Engineer: The target is aerobic respiration control sensor protein ArcB, from Rhodobacterales.

Target sequence: MSTAKKILLVEDDYFTRFMMKEIIDTLGILVDIAQNGQEGYEQLNRCPADYGLVLMDIHMPKLSGTDAARMIRASLSDPPRNVAIFAVTADEYYHDQSVVSKHGMDGFIVKPITAGELMGLVDQYCSAA

Starting binder: MSFEERLLPRILRRLIRRAAADAGNAGEPNAFVTAPVRRFFRWYLPEYTDPRAYLRKHGIPFNL

A model of the two together, with the target as the first chain:
Amino acid sequence: MSTAKKILLVEDDYFTRFMMKEIIDTLGILVDIAQNGQEGYEQLNRCPADYGLVLMDIHMPKLSGTDAARMIRASLSDPPRNVAIFAVTADEYYHDQSVVSKHGMDGFIVKPITAGELMGLVDQYCSAA
Amino acid sequence: MSFEERLLPRILRRLIRRAAADAGNAGEPNAFVTAPVRRFFRWYLPEYTDPRAYLRKHGIPFNL
């Protein structure tokens, strides 16, 4: 029996972290939270097999979401090299699949995320077998 | 009623509790307690131009 995989939420904004955690918790999915790209990268490498989906803010202090995605894709091991990474952003420049793909991301979600959008991603990337 | 329509009043109650606790612990002005609540309405309930209508509808005590 396989275990359902977790979400890694990488978000520096308190309100966004709060809202997304509340929605994810209601869906019954386990989530770990990092407050910047560097913390997210480190947590992912500490437990790389635990995560099916990374929800990554773009604009963060210290290490941006695009820089963190690039570092993840450069990993020597998989996991985490091919983990699903979805940008979560209000910046319209990144509301474009070709733009996010150039940064090594699998897609994007327009802030604010809805429960329906999140459930779709969970079903695709975090489901138990 | 959608899943989100049932979910949002509960989240708002928890947000208010958390913002009030954070402000009390940090000694922050009342405006910092209301800012996340105003953002909640802006992002998730933009149709409520007067948040008090929603607060009354769901019985949520909060001073704006």

Analyst: All structures and binding effects discussed here are computed rather than measured.

Engineer: The first trial combines E4S, R14L and F40Y in the binder. E4 touches target T114 and hydrogen-bonds to A115's backbone, R14 salt-bridges target E22, and F40 rests against target F15 and M19. Is this variant predicted to be worse at binding than the starting design?

Analyst: Yes, it's predicted to be far worse. No reliable bound arrangement emerges, and no single replacement can be blamed.

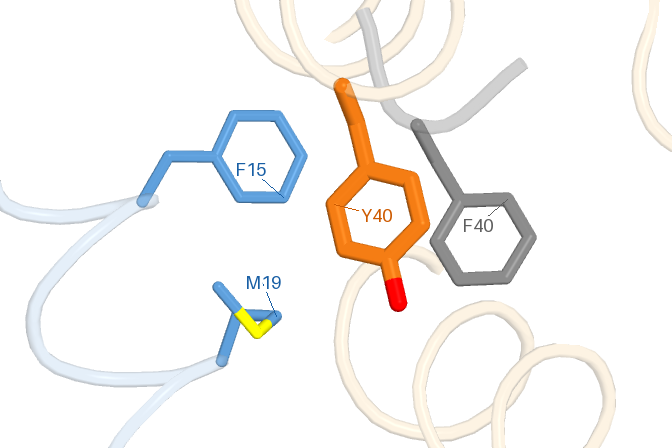
F40Y beside target F15 and M19, with the old side chain gray, the new one orange and target residues blue. Here and below, any dashes link polar atoms that lie close in one sampled model; only those that persist from model to model count as bonds in the text.

Engineer: Binder W43 lies against target F15, K111 and P112. Would W43E be expected to raise or lower binding?

Analyst: Raise it, most likely, so this becomes the current lead. Glutamate only grazes F15 and P112, but its negative charge may suit the nearby K111.

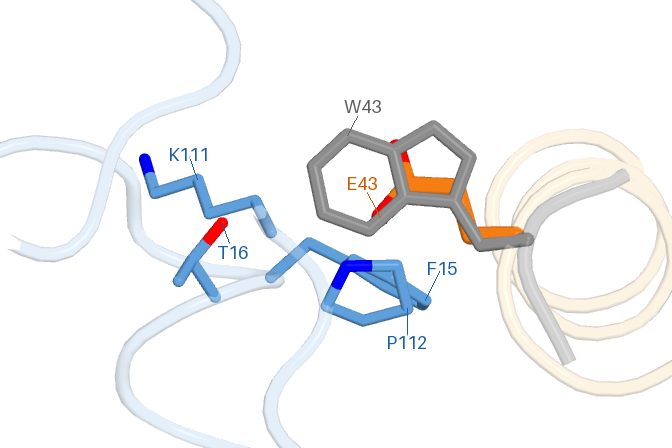
W43E beside target F15, T16, K111 and P112.

Engineer: Next come F3W, P36W and Y44V. F3 contacts target L27 and A115, P36 grazes target F15, and Y44 covers target F15, M19 and P112. Is weaker binding expected?

Analyst: Yes, much weaker binding is predicted. W3 has no lasting contact, W36 meets target Y14 and F15, and V44 only skims M19 and P112. Binder F40 also loses F15. Valine may be too small, though its effect isn't isolated.

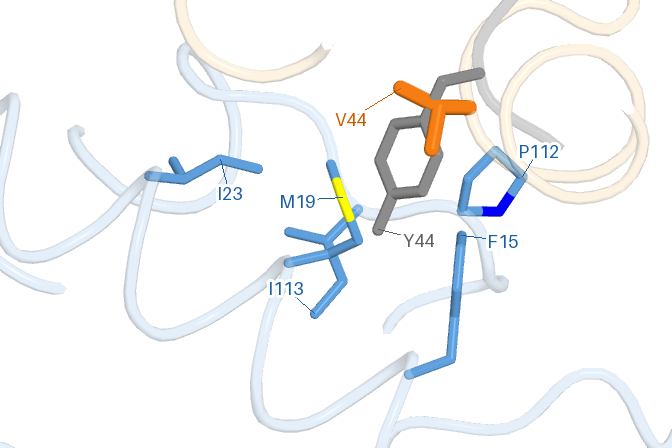
Y44V beside target F15, M19, I23 and P112.

Engineer: Binder L7 touches target I23 and T26, while binder R17 and A19 have no stable contacts. Do L7F, R17E and A19S together weaken modelled binding?

Analyst: No, they strengthen predicted binding, and all three enter the current lead. F7 rests on T26, while E17 and S19 make no consistent contact. The contacts don't explain the gain.

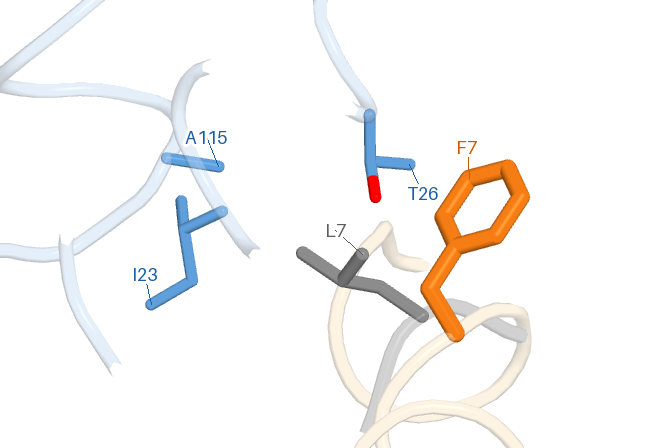
L7F beside target I23, T26 and A115.

Engineer: Now take R14H, P36I and Y44L. R14 pairs with target E22, P36 brushes target F15, and Y44 meets target F15, M19 and P112. Is this variant worse than the current lead?

Analyst: Yes, far worse in the prediction, with no dependable binding position. Losing the salt bridge or the aromatic ring could each contribute.

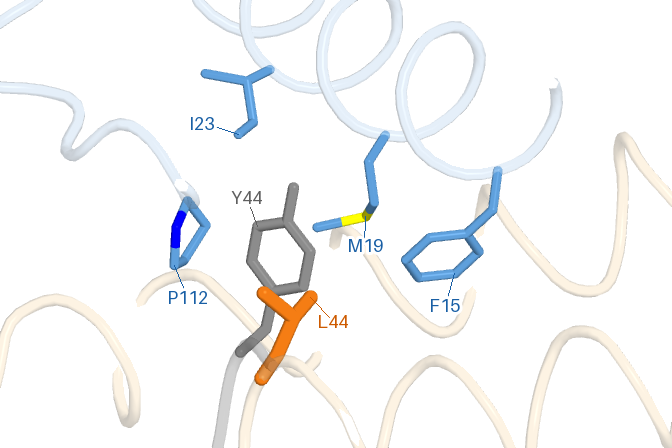
Y44L beside target F15, M19, I23 and P112.

Engineer: Binder R10 hydrogen-bonds to target T26. Would R10K be expected to raise or lower binding?

Analyst: Neither; it would likely stay about the same. Lysine keeps no regular contact, suggesting that this hydrogen bond contributes little. The current lead retains R10.

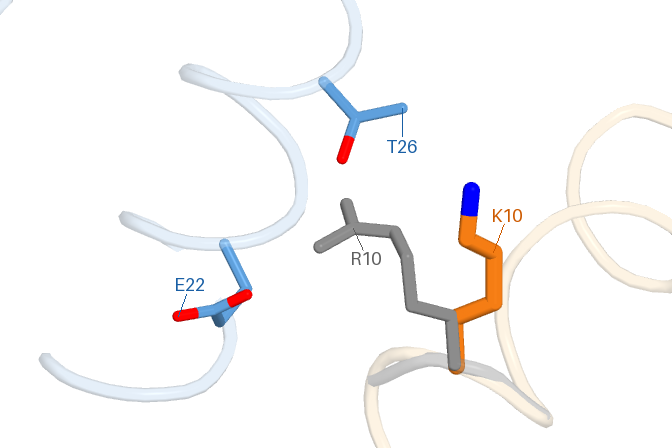
R10K beside target E22 and T26.

Engineer: In the current lead, E4 lightly touches target T114 and A115. Would the E4V variant be expected to bind less well?

Analyst: Yes, weaker binding is predicted, although valine settles against target I23 and A115. Those contacts don't account for the loss; perhaps glutamate better stabilizes the beginning of the binder's first helix.

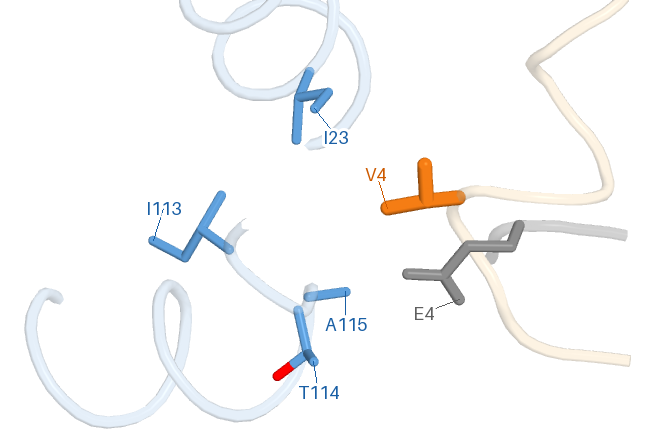
E4V beside target I23, T114 and A115.

Engineer: Binder I11 nestles against target M19, E22 and I23. Is I11K predicted to make this a weaker binder?

Analyst: Yes, a far weaker one by prediction, with no convincing bound arrangement. Burying a charge beside methionine and isoleucine probably costs more than pairing with E22 could repay.

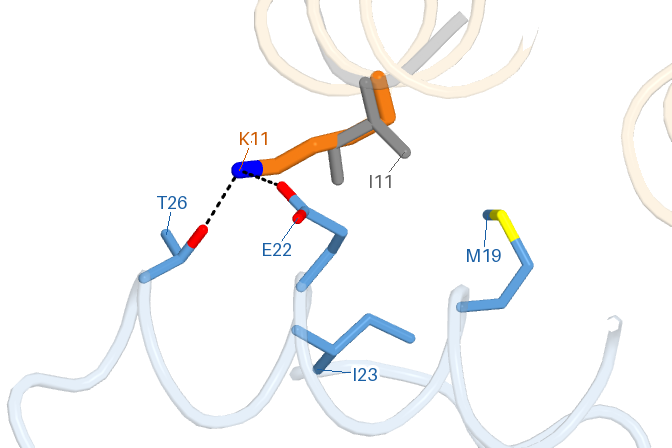
I11K beside target M19, E22, I23 and T26.

Engineer: Binder L15 sits against target F15 and F18. Is the L15F variant expected to be worse at binding?

Analyst: Yes, it's computed to be worse. The new ring keeps both partners, but binder I11 loses target I23, and binder R18 loses its hydrogen bond to target Y14. The extra bulk may nudge the first helix.

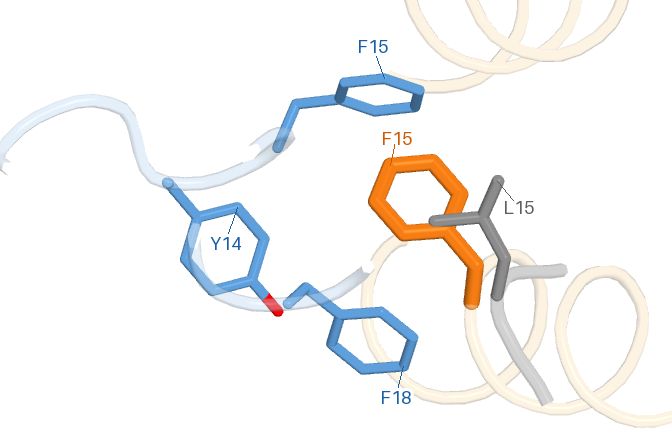
Binder L15F beside target Y14, F15 and F18.

Engineer: L8 grazes target M19, R10 hydrogen-bonds to target T26, and F40 contacts target F15 and M19. Would L8E, R10V and F40Y together be expected to raise or lower binding?

Analyst: Lower it sharply, most likely. E8 and V10 lack stable contacts, while Y40 keeps both partners. Binder P36 settles onto target F15, and R18 loses its bond to target Y14. Polar groups near M19 may be costly, but the effects can't be separated.

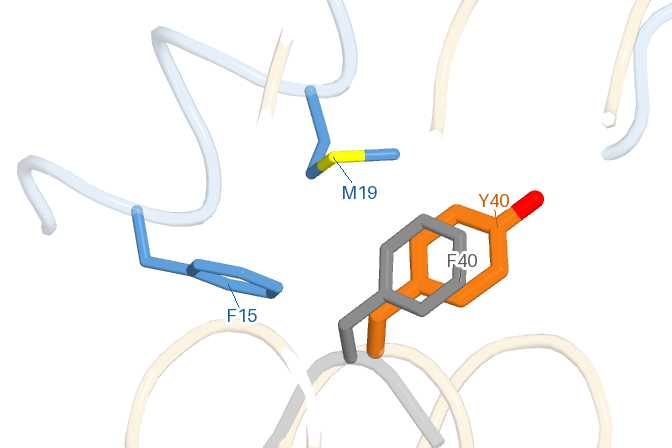
F40Y beside target F15 and M19.

Engineer: Binder R39 salt-bridges target D13, leans on F15 and hydrogen-bonds to T16. Is weaker binding predicted with R39A?

Analyst: Yes, weaker binding is expected. Alanine keeps only F15. Binder E43 and Y44 gain packing with target F15 and I23 respectively, while I11 loses target I23 and R18 loses target Y14. Arginine's missing polar interactions probably explain the decline.

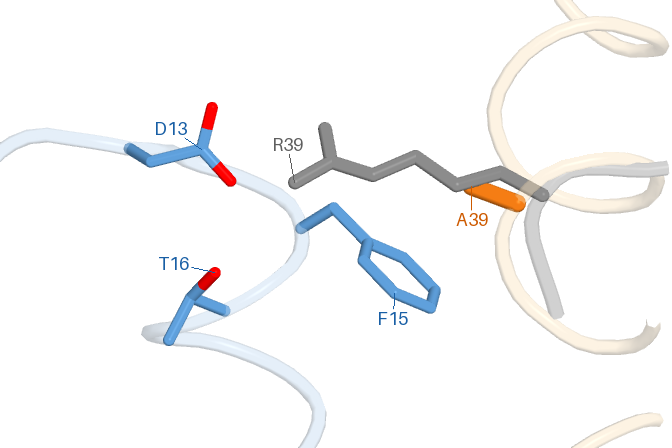
R39A beside target D13, F15 and T16.

Engineer: Binder E43 just brushes target F15 and P112. Does E43K weaken computed binding?

Analyst: Yes, predicted binding is much weaker. Lysine makes the same light contacts, and binder I11 loses target I23. Repulsion from target K111 is plausible, and would fit glutamate's earlier advantage over tryptophan.

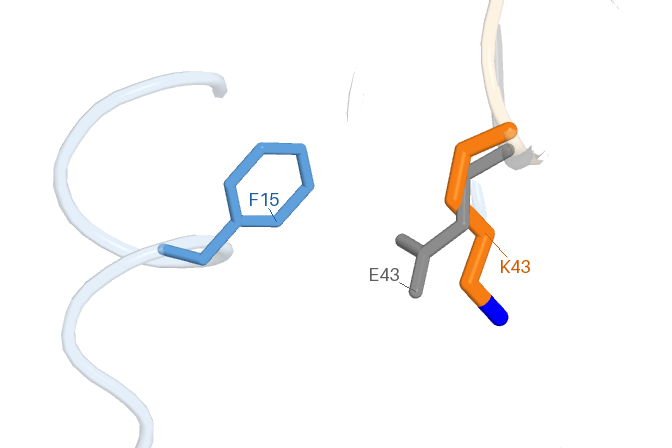
E43K beside target F15.

Engineer: Binder F3 now contacts target I23, T26, L27 and A115. Is the F3W variant worse than the current lead?

Analyst: No, they're predicted to be comparable, and F3 stays. Tryptophan keeps I23 and A115 and hydrogen-bonds to T26, while I23 exchanges binder I11 for Y44. The gains and losses may cancel.

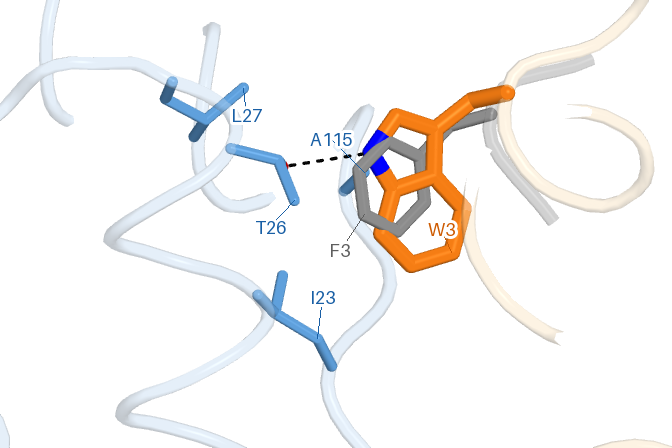
F3W beside target I23, T26, L27 and A115.

Engineer: R10 hydrogen-bonds to target T26, binder D22 skims target Y14, and F40 meets target F15 and M19. Would R10Q, D22V and F40W together be expected to raise or lower binding?

Analyst: Lower it, most likely. Q10 and V22 have no lasting contacts, while W40 retains both partners. The larger ring may fit less well, though the other replacements could be responsible.

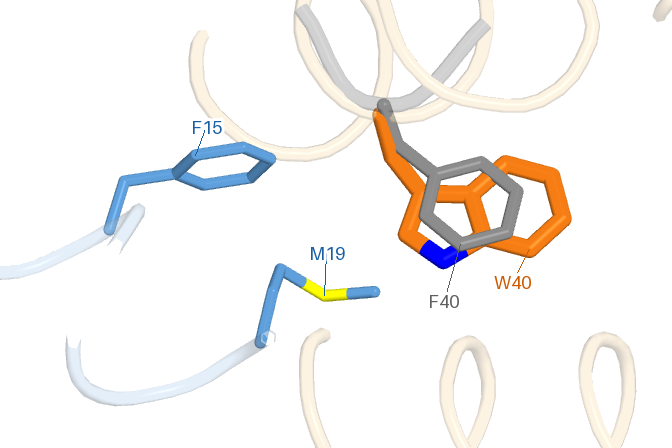
F40W beside target F15 and M19.

Engineer: Binder Y44 covers target F15, M19 and P112. Would the Y44W variant be expected to bind less well?

Analyst: No, comparable binding is predicted, so Y44 stays. Tryptophan keeps those partners and adds target I23. This patch seems to accommodate either large aromatic side chain.

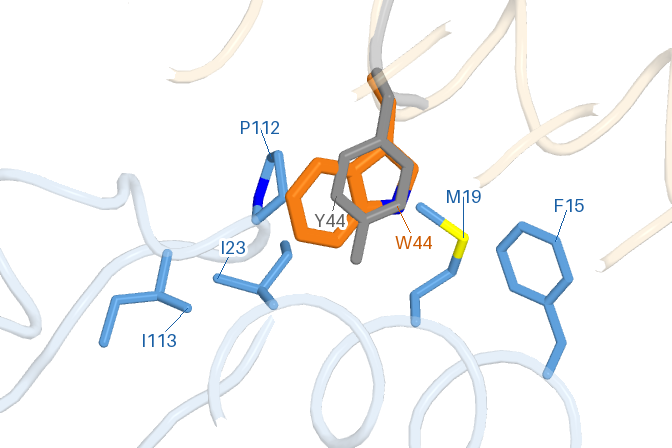
Y44W beside target F15, M19, I23 and P112.

Engineer: Binder F40 presses against target F15 and M19. Is F40V expected to make this a weaker binder?

Analyst: Yes, far weaker as modelled, and the binder can't be placed reliably. Valine is probably too short to fill the ring's space, and it favors helices less.

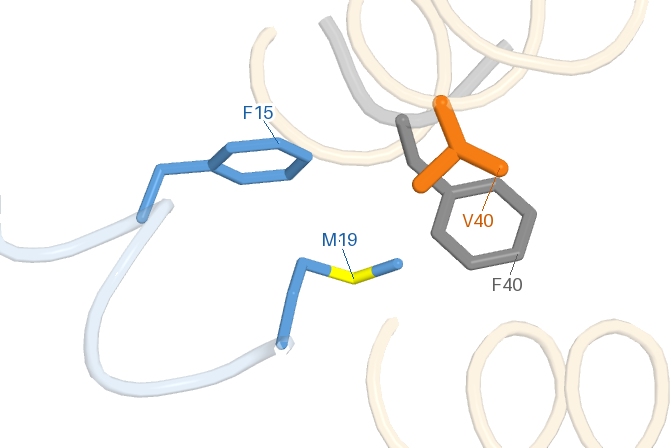
F40V beside target F15 and M19.

Engineer: Binder F7 rests on target T26. Is the F7S variant computed to be worse at binding?

Analyst: No, the predictions are comparable, and F7 is retained. Serine hardly reaches T26, so the ring seems dispensable. That cautions against crediting L7F for the earlier combined gain.

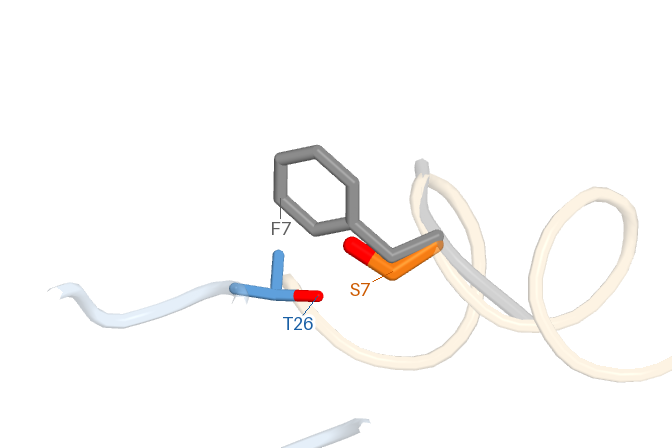
F7S beside target T26.

Engineer: Binder R39 engages target D13, F15 and T16. Would R39F be expected to raise or lower binding?

Analyst: Lower it greatly, most likely. No trustworthy complex emerges. Like alanine, phenylalanine cannot supply the salt bridge or side-chain hydrogen bond, and its rigid bulk may also crowd this polar spot.

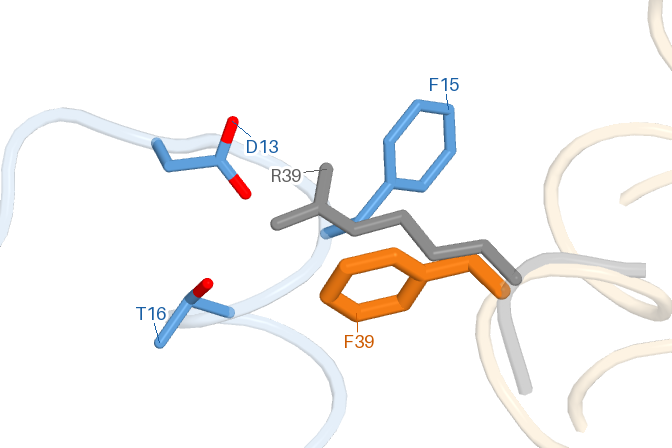
R39F beside target D13, F15 and T16.

Engineer: P36, in the binder's second helix, only grazes target F15. Would the P36L variant be expected to bind less well than the current lead?

Analyst: No; better binding is predicted, and P36L is kept. Leucine lies against target Y14 and F15, and binder S19, D22 and F32 also close around Y14. Binder I11 loses target I23, and R18 loses its bond to Y14.

Leucine probably completes a pocket for that tyrosine, and removing proline may steady the helix. Tryptophan and isoleucine appear here only alongside other replacements, so their own effects are unknown.

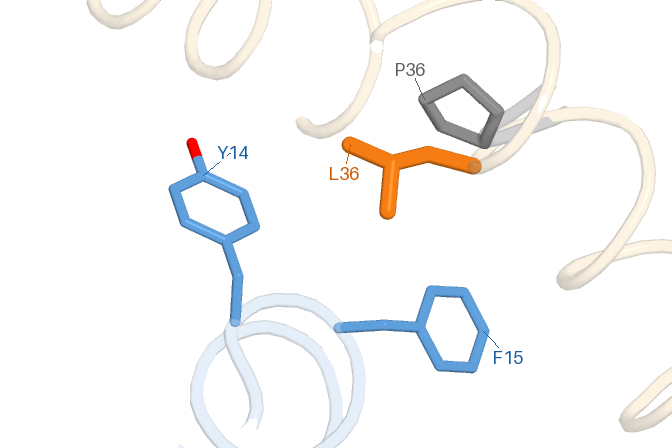
P36L beside target Y14 and F15.

Engineer: Which design is best overall?

Analyst: The one carrying L7F, R17E, A19S, P36L and W43E. It is predicted to bind far better than the start, with a confidently modelled interface.

Final binder: MSFEERFLPRILRRLIERSAADAGNAGEPNAFVTALVRRFFREYLPEYTDPRAYLRKHGIPFNL

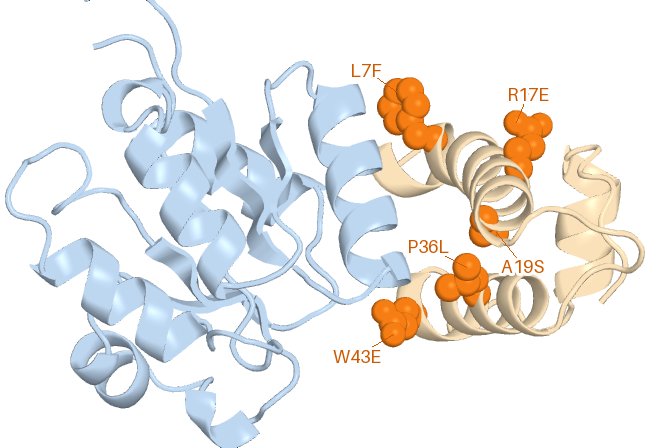
The final complex, with the target pale blue, the binder pale orange and side chains that differ from the start as orange spheres.

Engineer: What does this target want from a binder?

Analyst: The predictions favor two helices covering target F15, F18 and M19 with well-fitted hydrophobic side chains: isoleucine at binder position 11, leucine at 15, phenylalanine at 40, and tyrosine or tryptophan at 44. Leucine at 36 extends that surface to target Y14, which also contacts binder F32 and hydrogen-bonds with binder D22 and the S19 backbone.

Around this core, they favor arginine at 39 for target D13 and T16, glutamate at 43 near target K111, and glutamate at 4 by the backbone of target A115. Binder R14's salt bridge to target E22 looks worth keeping, though no trial isolates it. Binder positions 3, 7 and 10 tolerate the single replacements F3W, F7S and R10K.

The predictions argue against lysine at binder positions 11 and 43, valine at 4 and 40, phenylalanine at 15, and nonpolar side chains at 39. Tyrosine or tryptophan at 40 also looks risky, although that evidence comes only from combined replacements.